# A minibinder against a bacterial thioredoxin family protein

The binder covered a largely loop-built surface of a bacterial thioredoxin family protein, where nonpolar side chains lay among charged and polar ones. All structures and outcomes here were computed rather than measured, so every statement about binding is a prediction.

Target: MRLPFKVLAIIVMLTSTARAELPAATATAVNQALSSGKPTLIDFGLRTCPVCKKMAPYLESLSNEYQGRANILFIDVRADQTTAQKFRVQMLPTQIFINPQGKEIQRHTGFMDKENIVKGLKSAGLK

Starting binder, 63 residues: SDEEIEEFKRLIREFIEENYPDADSDDDDINKMIFIIRHKGKSIYFLGNTKTGDVDKIFELDQ

Predicted structure:
């Protein structure tokens, strides 16, 4: 019966497009990033926030580009209010840049493009 | 209460005017930020437009 081969090929061709966004990080992932000896960006936001949506592909792209040299994490503040309160986040999106020693170097609120995100990571010790 | 919500909107609008006085981006998405007011054991979320100054409550969460 040769019909199964054509059906299988069609199913493979119907794969949905991948979203250009980071999965939400856990508090454990944040703790691991802060002790990793690498610079870290934590982006606090919501999936439904318009500015956050605009930034999502930039964060995903930079996470892939700097894999192994920087940690780039997204915190969904609705899912993890505790971490958002710990960092005293009052506006979304908020980007917090943390050096390899686990210390916050700076924070920014609102939209950041890729170039300014990279500058922030460099200020936090990205080489 | 409705009175407290309107006071929070006024405070957020004031903050926007002070900190984003020249926001004029044509990209509507860049102008829409979320503001979080923590009050009486709740987190109250507002959508604020940094270009127009419009502020609307969107939801609340228990802390």
């Amino acid at each position: 019966m040769r019909l199964p081969f054509k059906v299988l090929a069609i199913i493979v061709m119907l794969t949905s497009t991948a979203r250009a966004e980071l999965p939400a990080a856990t508090a454990t992932a944040v703790n691991q990033a802060l002790s990793s000896g690498k610079p870290t960006l934590i982006d606090f936001g919501l999936r439904t926030c318009p500015v956050c949506k605009k930034m999502a592909p930039y964060l995903e792209s930079l996470s892939n580009e700097y894999q192994g040299r920087a940690n780039i994490l997204f915190i969904d503040v609705r899912a993890d209010q505790t971490t958002a309160q710990k960092f005293r986040v009052q506006m979304l999106p908020t980007q917090i840049f943390i050096n390899p020693q686990g210390k916050e170097i700076q924070r920014h609120t609102g939209f950041m493009d890729k170039e300014n995100i990279v500058k922030g990571l460099k200020s936090a010790g990205l080489k | 209460s409705d009175e407290e919500i309107e006071e929070f909107k006024r405070l957020i609008r004031e903050f926007i005017e002070e900190n984003y006085p020249d926001a004029d981006s044509d990209d509507d998405d860049i102008n829409k930020m979320i503001f979080i007011i923590r009050h009486k054991g709740k987190s109250i979320y507002f959508l604020g437009n940094t270009k127009t100054g419009d502020v609307d409550k969107i939801f609340e969460l228990d802390q």

The binder's first strand ran along target residues Gln90 to Leu92. Its preceding loop lay near target Pro50 and Lys54, and its other strands faced target Leu46, Val77, Arg78 and Gln81. Each step mutated the current lead, initially the starting binder, and was compared with it.

## The first strand and its neighbors

Step 1 changed isoleucine 34 to valine, leucine 61 to glutamate and aspartate 62 to threonine, leaving predicted binding about the same. Val34 lost touch with target Leu46 but kept its backbone hydrogen bond to Leu92, while Glu61 added a salt bridge to target Arg78. The mutations were not kept.

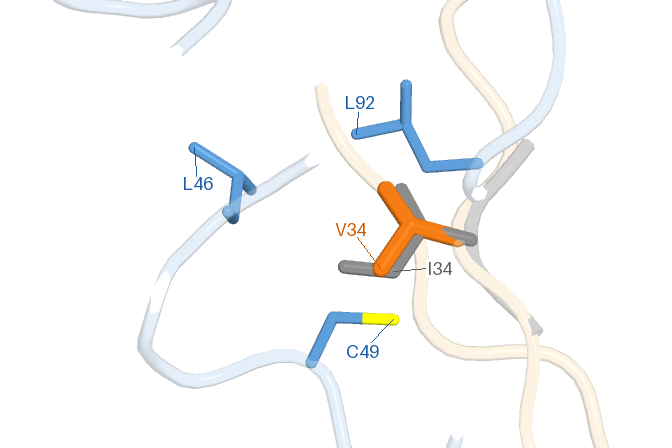
Isoleucine 34 to valine beside target Leu46, Cys49 and Leu92, with the old side chain gray, the new one orange and target residues blue. Here and below, any dashes link polar atoms that lie close in one sampled model; the text follows the consensus of the predictions, so the two can differ.

Step 2, lysine 32 to glutamine, also left predicted binding essentially unchanged and was set aside. Lys32 had rested against target Pro50, whereas glutamine only grazed Pro50 and Val51, suggesting that this contact mattered little.

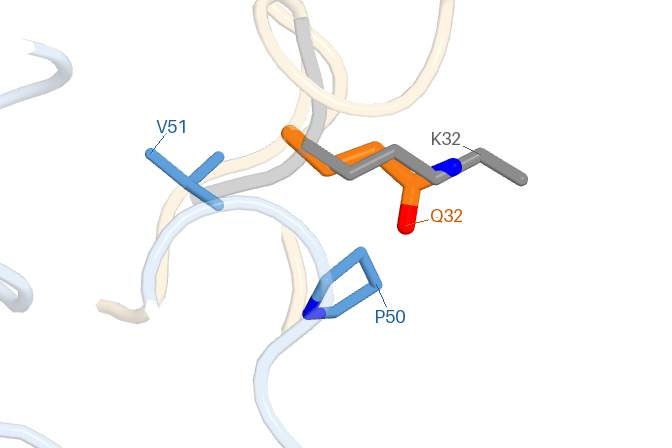
Lysine 32 to glutamine near target Pro50 and Val51.

Step 3 combined lysine 32 to leucine, phenylalanine 35 to tryptophan and tyrosine 45 to glutamate. Predicted binding was greatly reduced. Leu32 and Trp35 kept their predecessors' partners, but Glu45 traded target Leu46 and Val77 for a salt bridge to Arg78. Uncovering that nonpolar patch may have been costly, as may the bulkier ring at 35.

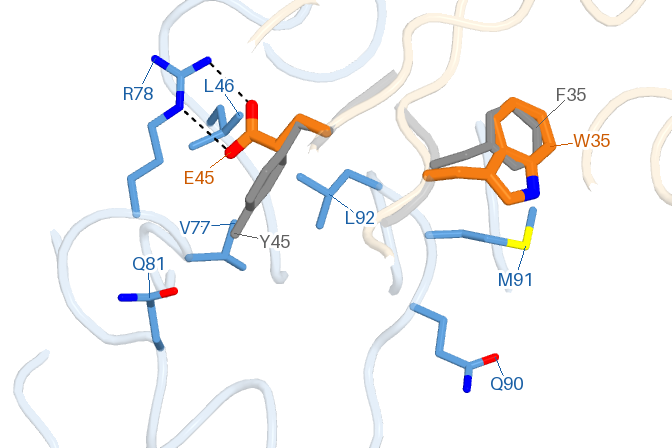
Tyrosine 45 to glutamate and phenylalanine 35 to tryptophan, with target Leu46, Val77, Arg78 and Met91.

In step 4, phenylalanine 15 to leucine, aspartate 27 to glutamate and leucine 61 to tyrosine sharply reduced predicted binding. Helix residue 15 no longer reached target Met91, yet Glu27 preserved the salt bridge to target Lys54 and Tyr61 added a hydrogen bond to target Arg78. These contacts do not readily explain so large a drop.

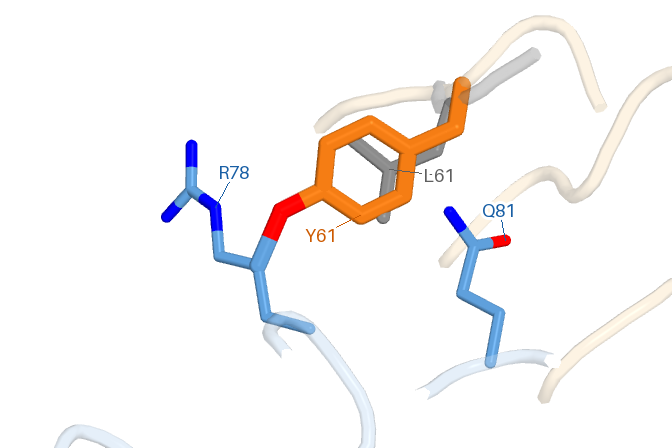
Leucine 61 to tyrosine beside target Arg78 and Gln81.

Step 5 changed aspartate 29 to methionine, isoleucine 34 to leucine and phenylalanine 59 to glycine. Predicted binding was heavily reduced, and the binder could not be placed reliably. Glycine removed the ring that had covered target Leu46 and Arg78, and both it and leucine favor strands less than the residues they replaced, so the sheet may have suffered.

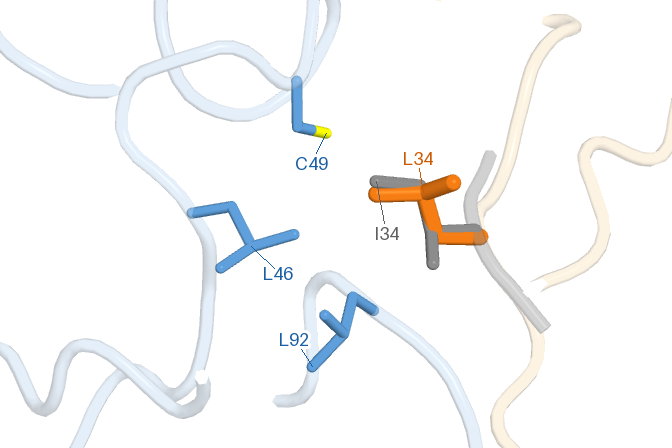
Isoleucine 34 to leucine, with target Leu46, Cys49 and Leu92.

With lysine 32 to valine, phenylalanine 59 to aspartate and leucine 61 to tyrosine, step 6 reduced predicted binding. Val32 still met target Pro50. Asp59 and Tyr61 both bonded to target Arg78 but gave up side-chain contact with Leu46 and Gln81, respectively. Polar bonds on an exposed surface may be poor compensation for lost packing.

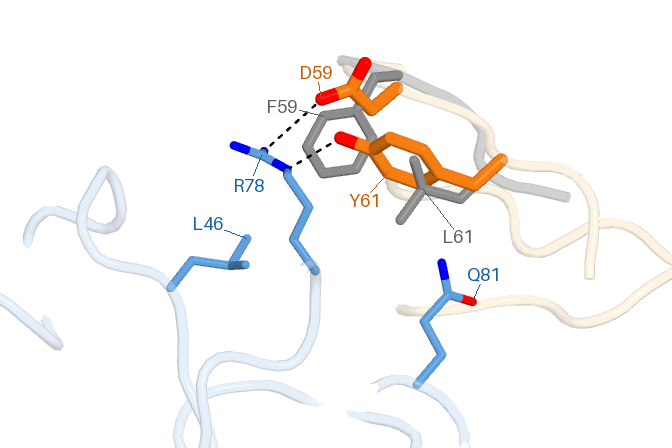
Leucine 61 to tyrosine and phenylalanine 59 to aspartate, facing target Leu46, Arg78 and Gln81.

## The Met91 side and adjoining strands

Step 7 changed only phenylalanine 35 to asparagine, and predicted binding was greatly reduced. The ring had lain against target Met91, which the small amide hardly reached, and binder Tyr45 and Phe59 also slipped off target Leu46. Aromatic rings suit methionine's polarizable side chain, and this one appeared to anchor the interface.

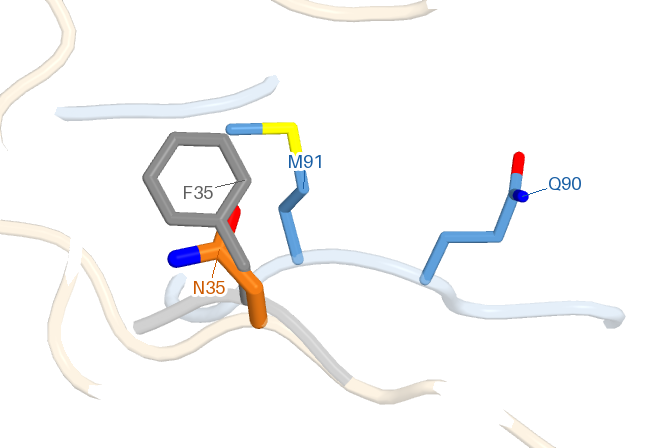
Phenylalanine 35 to asparagine near target Gln90 and Met91.

Step 8 brought methionine 33 to alanine, tyrosine 45 to arginine and leucine 61 to phenylalanine. Predicted binding was steeply reduced, with no dependable model of the complex. Alanine may have left a gap by target Thr109 and Gly110, and Arg45 would have put positive charge near target Arg78.

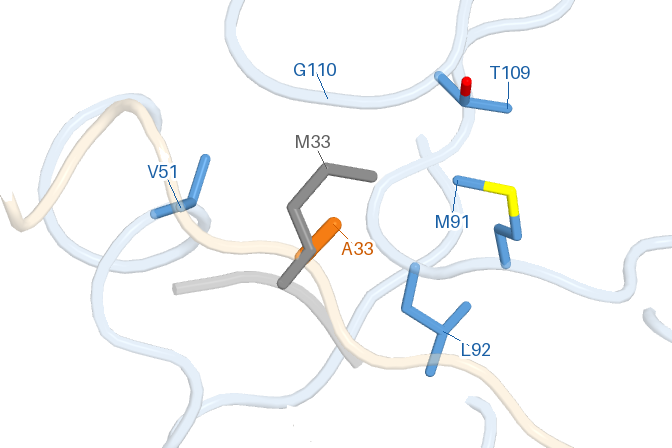
Methionine 33 to alanine, with target Met91, Leu92, Thr109 and Gly110.

Predicted binding was reduced in step 9 by tyrosine 20 to leucine, lysine 32 to tyrosine and arginine 38 to leucine. Position 20 lost its hydrogen bond to target Thr109, and Tyr32 merely brushed target Val51. Leu38 could replace neither arginine's contact with target Gln85 nor its hydrogen bond to the Val89 backbone.

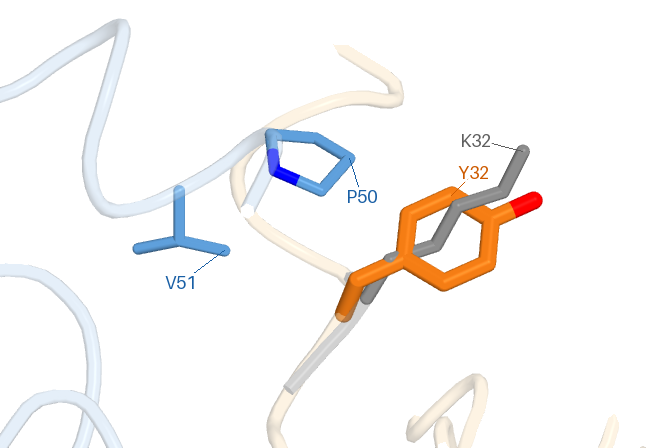
Lysine 32 to tyrosine near target Pro50 and Val51.

Step 10 changed phenylalanine 35 to isoleucine, isoleucine 36 to phenylalanine and aspartate 62 to serine. Predicted binding was greatly reduced and the binder's placement became uncertain. The swap took the ring away from target Met91 and may have crowded the spot where Ile36 had hydrogen-bonded, backbone to backbone, with target Gln90.

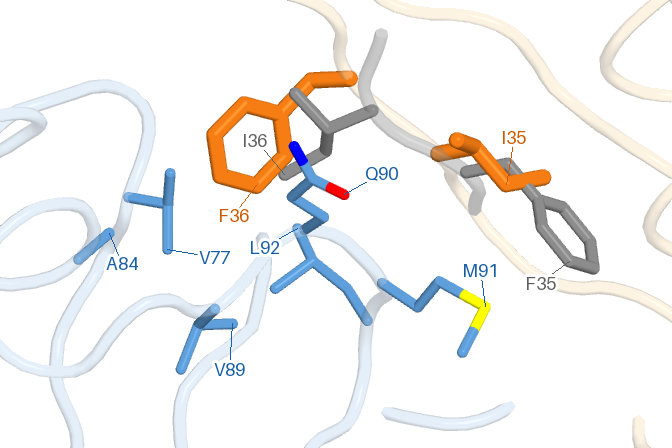
Isoleucine 36 to phenylalanine and phenylalanine 35 to isoleucine, along target Val89, Gln90, Met91 and Leu92.

After step 11, phenylalanine 15 to arginine, predicted binding was about the same, and the starting binder remained the current lead. Arginine only skimmed target Gln90 and Met91. Close packing from position 15 therefore seemed dispensable, so its loss alone is unlikely to explain step 4.

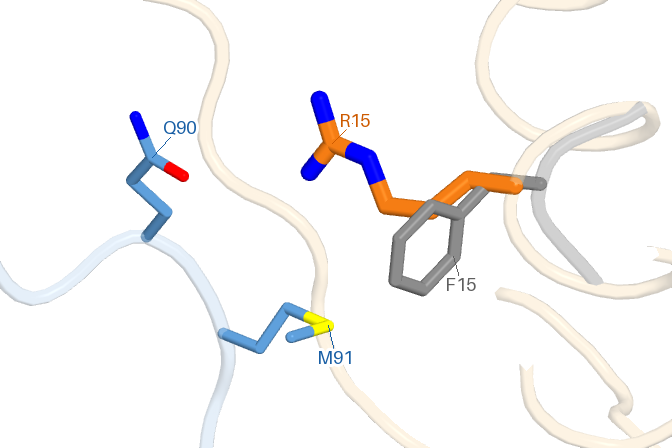
Phenylalanine 15 to arginine near target Gln90 and Met91.

## The loop and the sheet face

Step 12 combined isoleucine 30 to leucine, isoleucine 34 to valine and aspartate 62 to proline. Predicted binding improved, and this became the current lead. Leu30 kept target Phe111 and also reached Lys54, while Val34 and Pro62 preserved the earlier contacts. Binder Tyr45 left target Leu46 and hydrogen-bonded to Gln81. Leucine's wider reach may have helped, but no mutation was isolated.

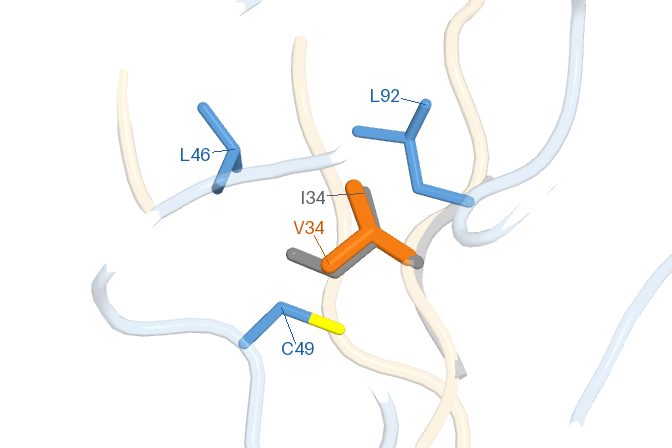
Isoleucine 34 to valine against target Leu46, Cys49 and Leu92.

Arginine 38 to histidine, tyrosine 45 to phenylalanine and leucine 61 to isoleucine left predicted binding roughly unchanged in step 13, and were dropped. His38 lost the bond to the target Val89 backbone, Phe45 exchanged the bond to target Gln81 for contact with Leu46, and Ile61 kept leucine's partners. Gains and losses may have offset each other.

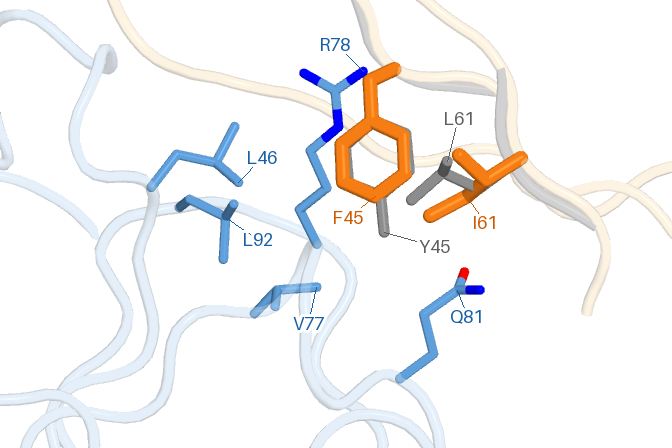
Tyrosine 45 to phenylalanine and leucine 61 to isoleucine, with target Leu46, Val77, Arg78 and Gln81.

Step 14, leucine 47 to methionine, made no appreciable difference to predicted binding and was not retained. The longer side chain settled against target Pro50, which leucine had only grazed, but the closer contact apparently added little.

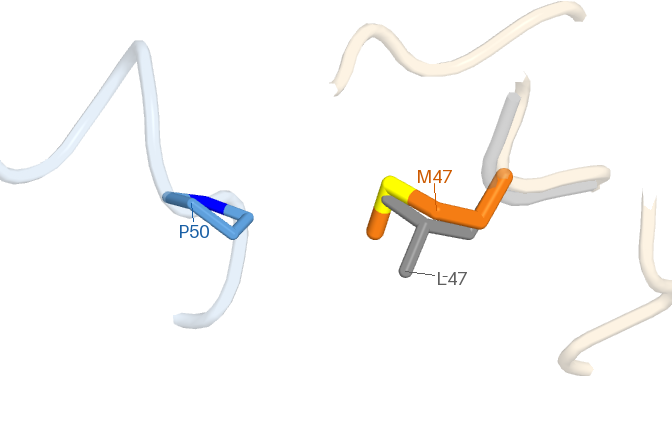
Leucine 47 to methionine beside target Pro50.

Step 15 changed methionine 33 to leucine and improved predicted binding, giving a new current lead. Methionine had lain against target Thr109 and Gly110, whereas leucine lightly touched Val51, Met91, Leu92, Pro93 and Gly110. Binder Tyr20 shifted from target Thr109 onto Met91. The contacts do not fully explain the gain, though a less flexible side chain may have fitted this nonpolar hollow more easily.

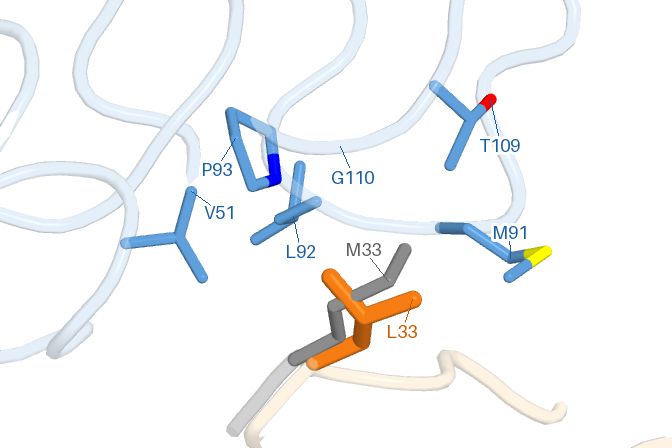
Methionine 33 to leucine among target Val51, Met91, Leu92, Pro93, Thr109 and Gly110.

In step 16, glutamate 17 to lysine, isoleucine 44 to tyrosine and tyrosine 45 to phenylalanine improved predicted binding, and all were carried forward. Phe45 stayed on target Val77 but lost the hydrogen bond to Gln81. Positions 17 and 44 had no lasting target contact before or after, so the gain has no evident source at the interface and may have arisen within the binder.

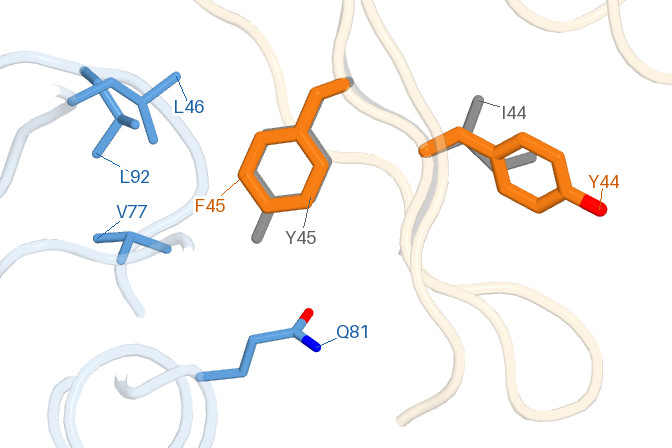
Tyrosine 45 to phenylalanine and isoleucine 44 to tyrosine, with target Leu46, Val77, Gln81 and Leu92.

Step 17 changed phenylalanine 35 to glutamine, phenylalanine 59 to leucine and proline 62 to glutamine, which reduced predicted binding. Gln35 hydrogen-bonded to the target Gln90 backbone but left Met91, and Leu59 kept target Arg78 but lost Leu46. Gln62 retained the backbone bond to target Gln81, making the lost rings the likelier cause.

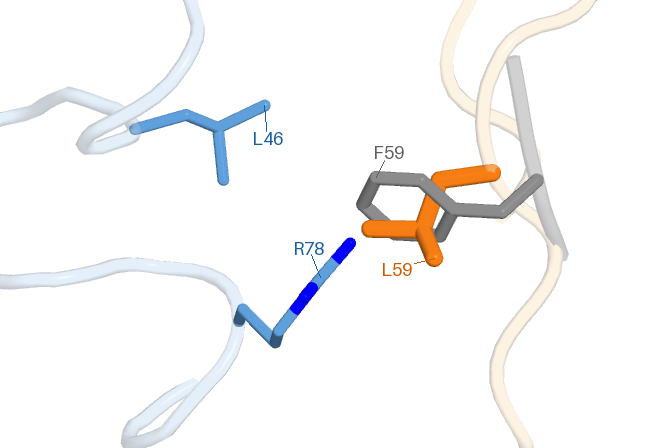
Phenylalanine 59 to leucine beside target Leu46 and Arg78.

Predicted binding was reduced when step 18 changed arginine 38 to leucine, phenylalanine 45 to tyrosine and leucine 61 to threonine. Leu38 came away from the target, Tyr45 stayed on target Val77, and the shorter Thr61 lost target Arg78. Binder Ser43 and Pro62 also lost their hydrogen bonds to target Gln81, suggesting that this edge had loosened.

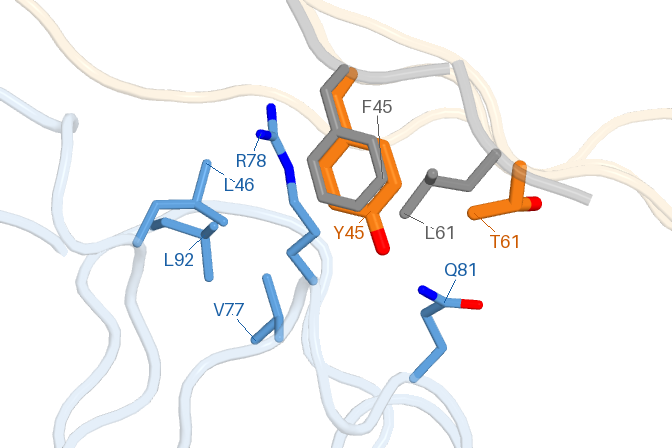
Phenylalanine 45 to tyrosine and leucine 61 to threonine, with target Val77, Arg78 and Gln81.

Step 19 changed aspartate 29 to tyrosine, valine 34 to arginine and isoleucine 36 to asparagine. Predicted binding was greatly reduced, and no trustworthy complex emerged. Asp29 had lain against target Pro50 and Lys54. Val34 and Ile36 had both covered target Leu92 and paired with the target backbone, so charged and polar replacements probably disrupted this nonpolar center.

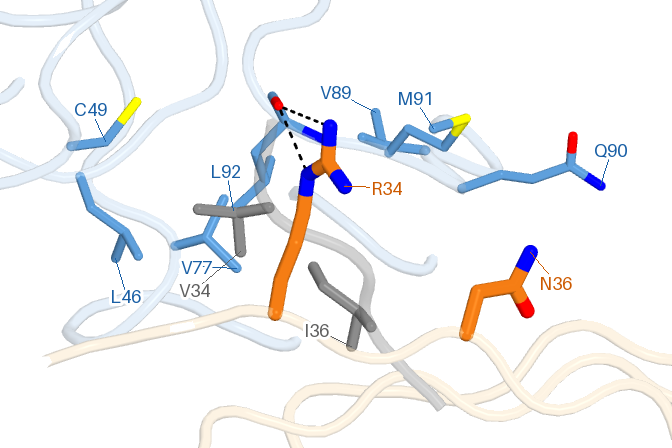
Valine 34 to arginine and isoleucine 36 to asparagine, with target Leu46, Cys49, Gln90 and Leu92.

## The complete interface

The best design came from step 16 and carried Lys17, Leu30, Leu33, Val34, Tyr44, Phe45 and Pro62. Its predicted binding was greatly improved over the start, and its interface was modeled with confidence.

Final binder: SDEEIEEFKRLIREFIKENYPDADSDDDDLNKLVFIIRHKGKSYFFLGNTKTGDVDKIFELPQ

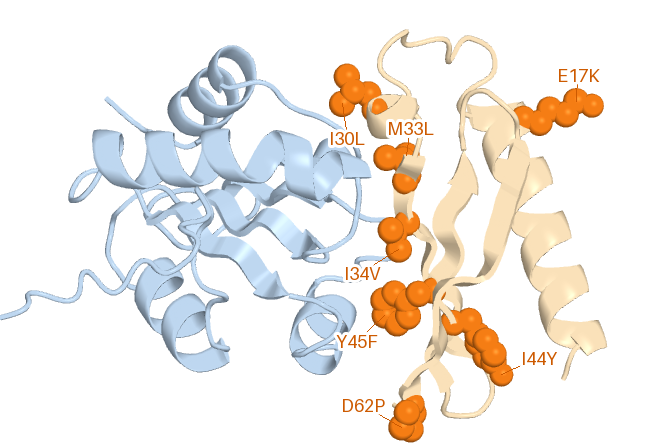
The final complex, with the target pale blue, the binder pale orange and side chains that differ from the start as orange spheres.

The predictions favored a binder strand paired with target Gln90 and Leu92, carrying branched nonpolar residues at 34 and 36 and phenylalanine at 35 against target Met91. Leucine was preferred to methionine at 33. Less certainly, since these positions were changed in combination, they favored aromatic rings at 45 and 59 over target Val77 and Leu46, leucine at 30 by target Phe111, and arginine at 38 reaching the target Val89 backbone. Binder positions 15, 32 and 47 tolerated the single substitutions tried.

The predictions argued against polar residues at binder positions 34 to 36, and against giving up the rings at 45 or 59 for a salt bridge to target Arg78.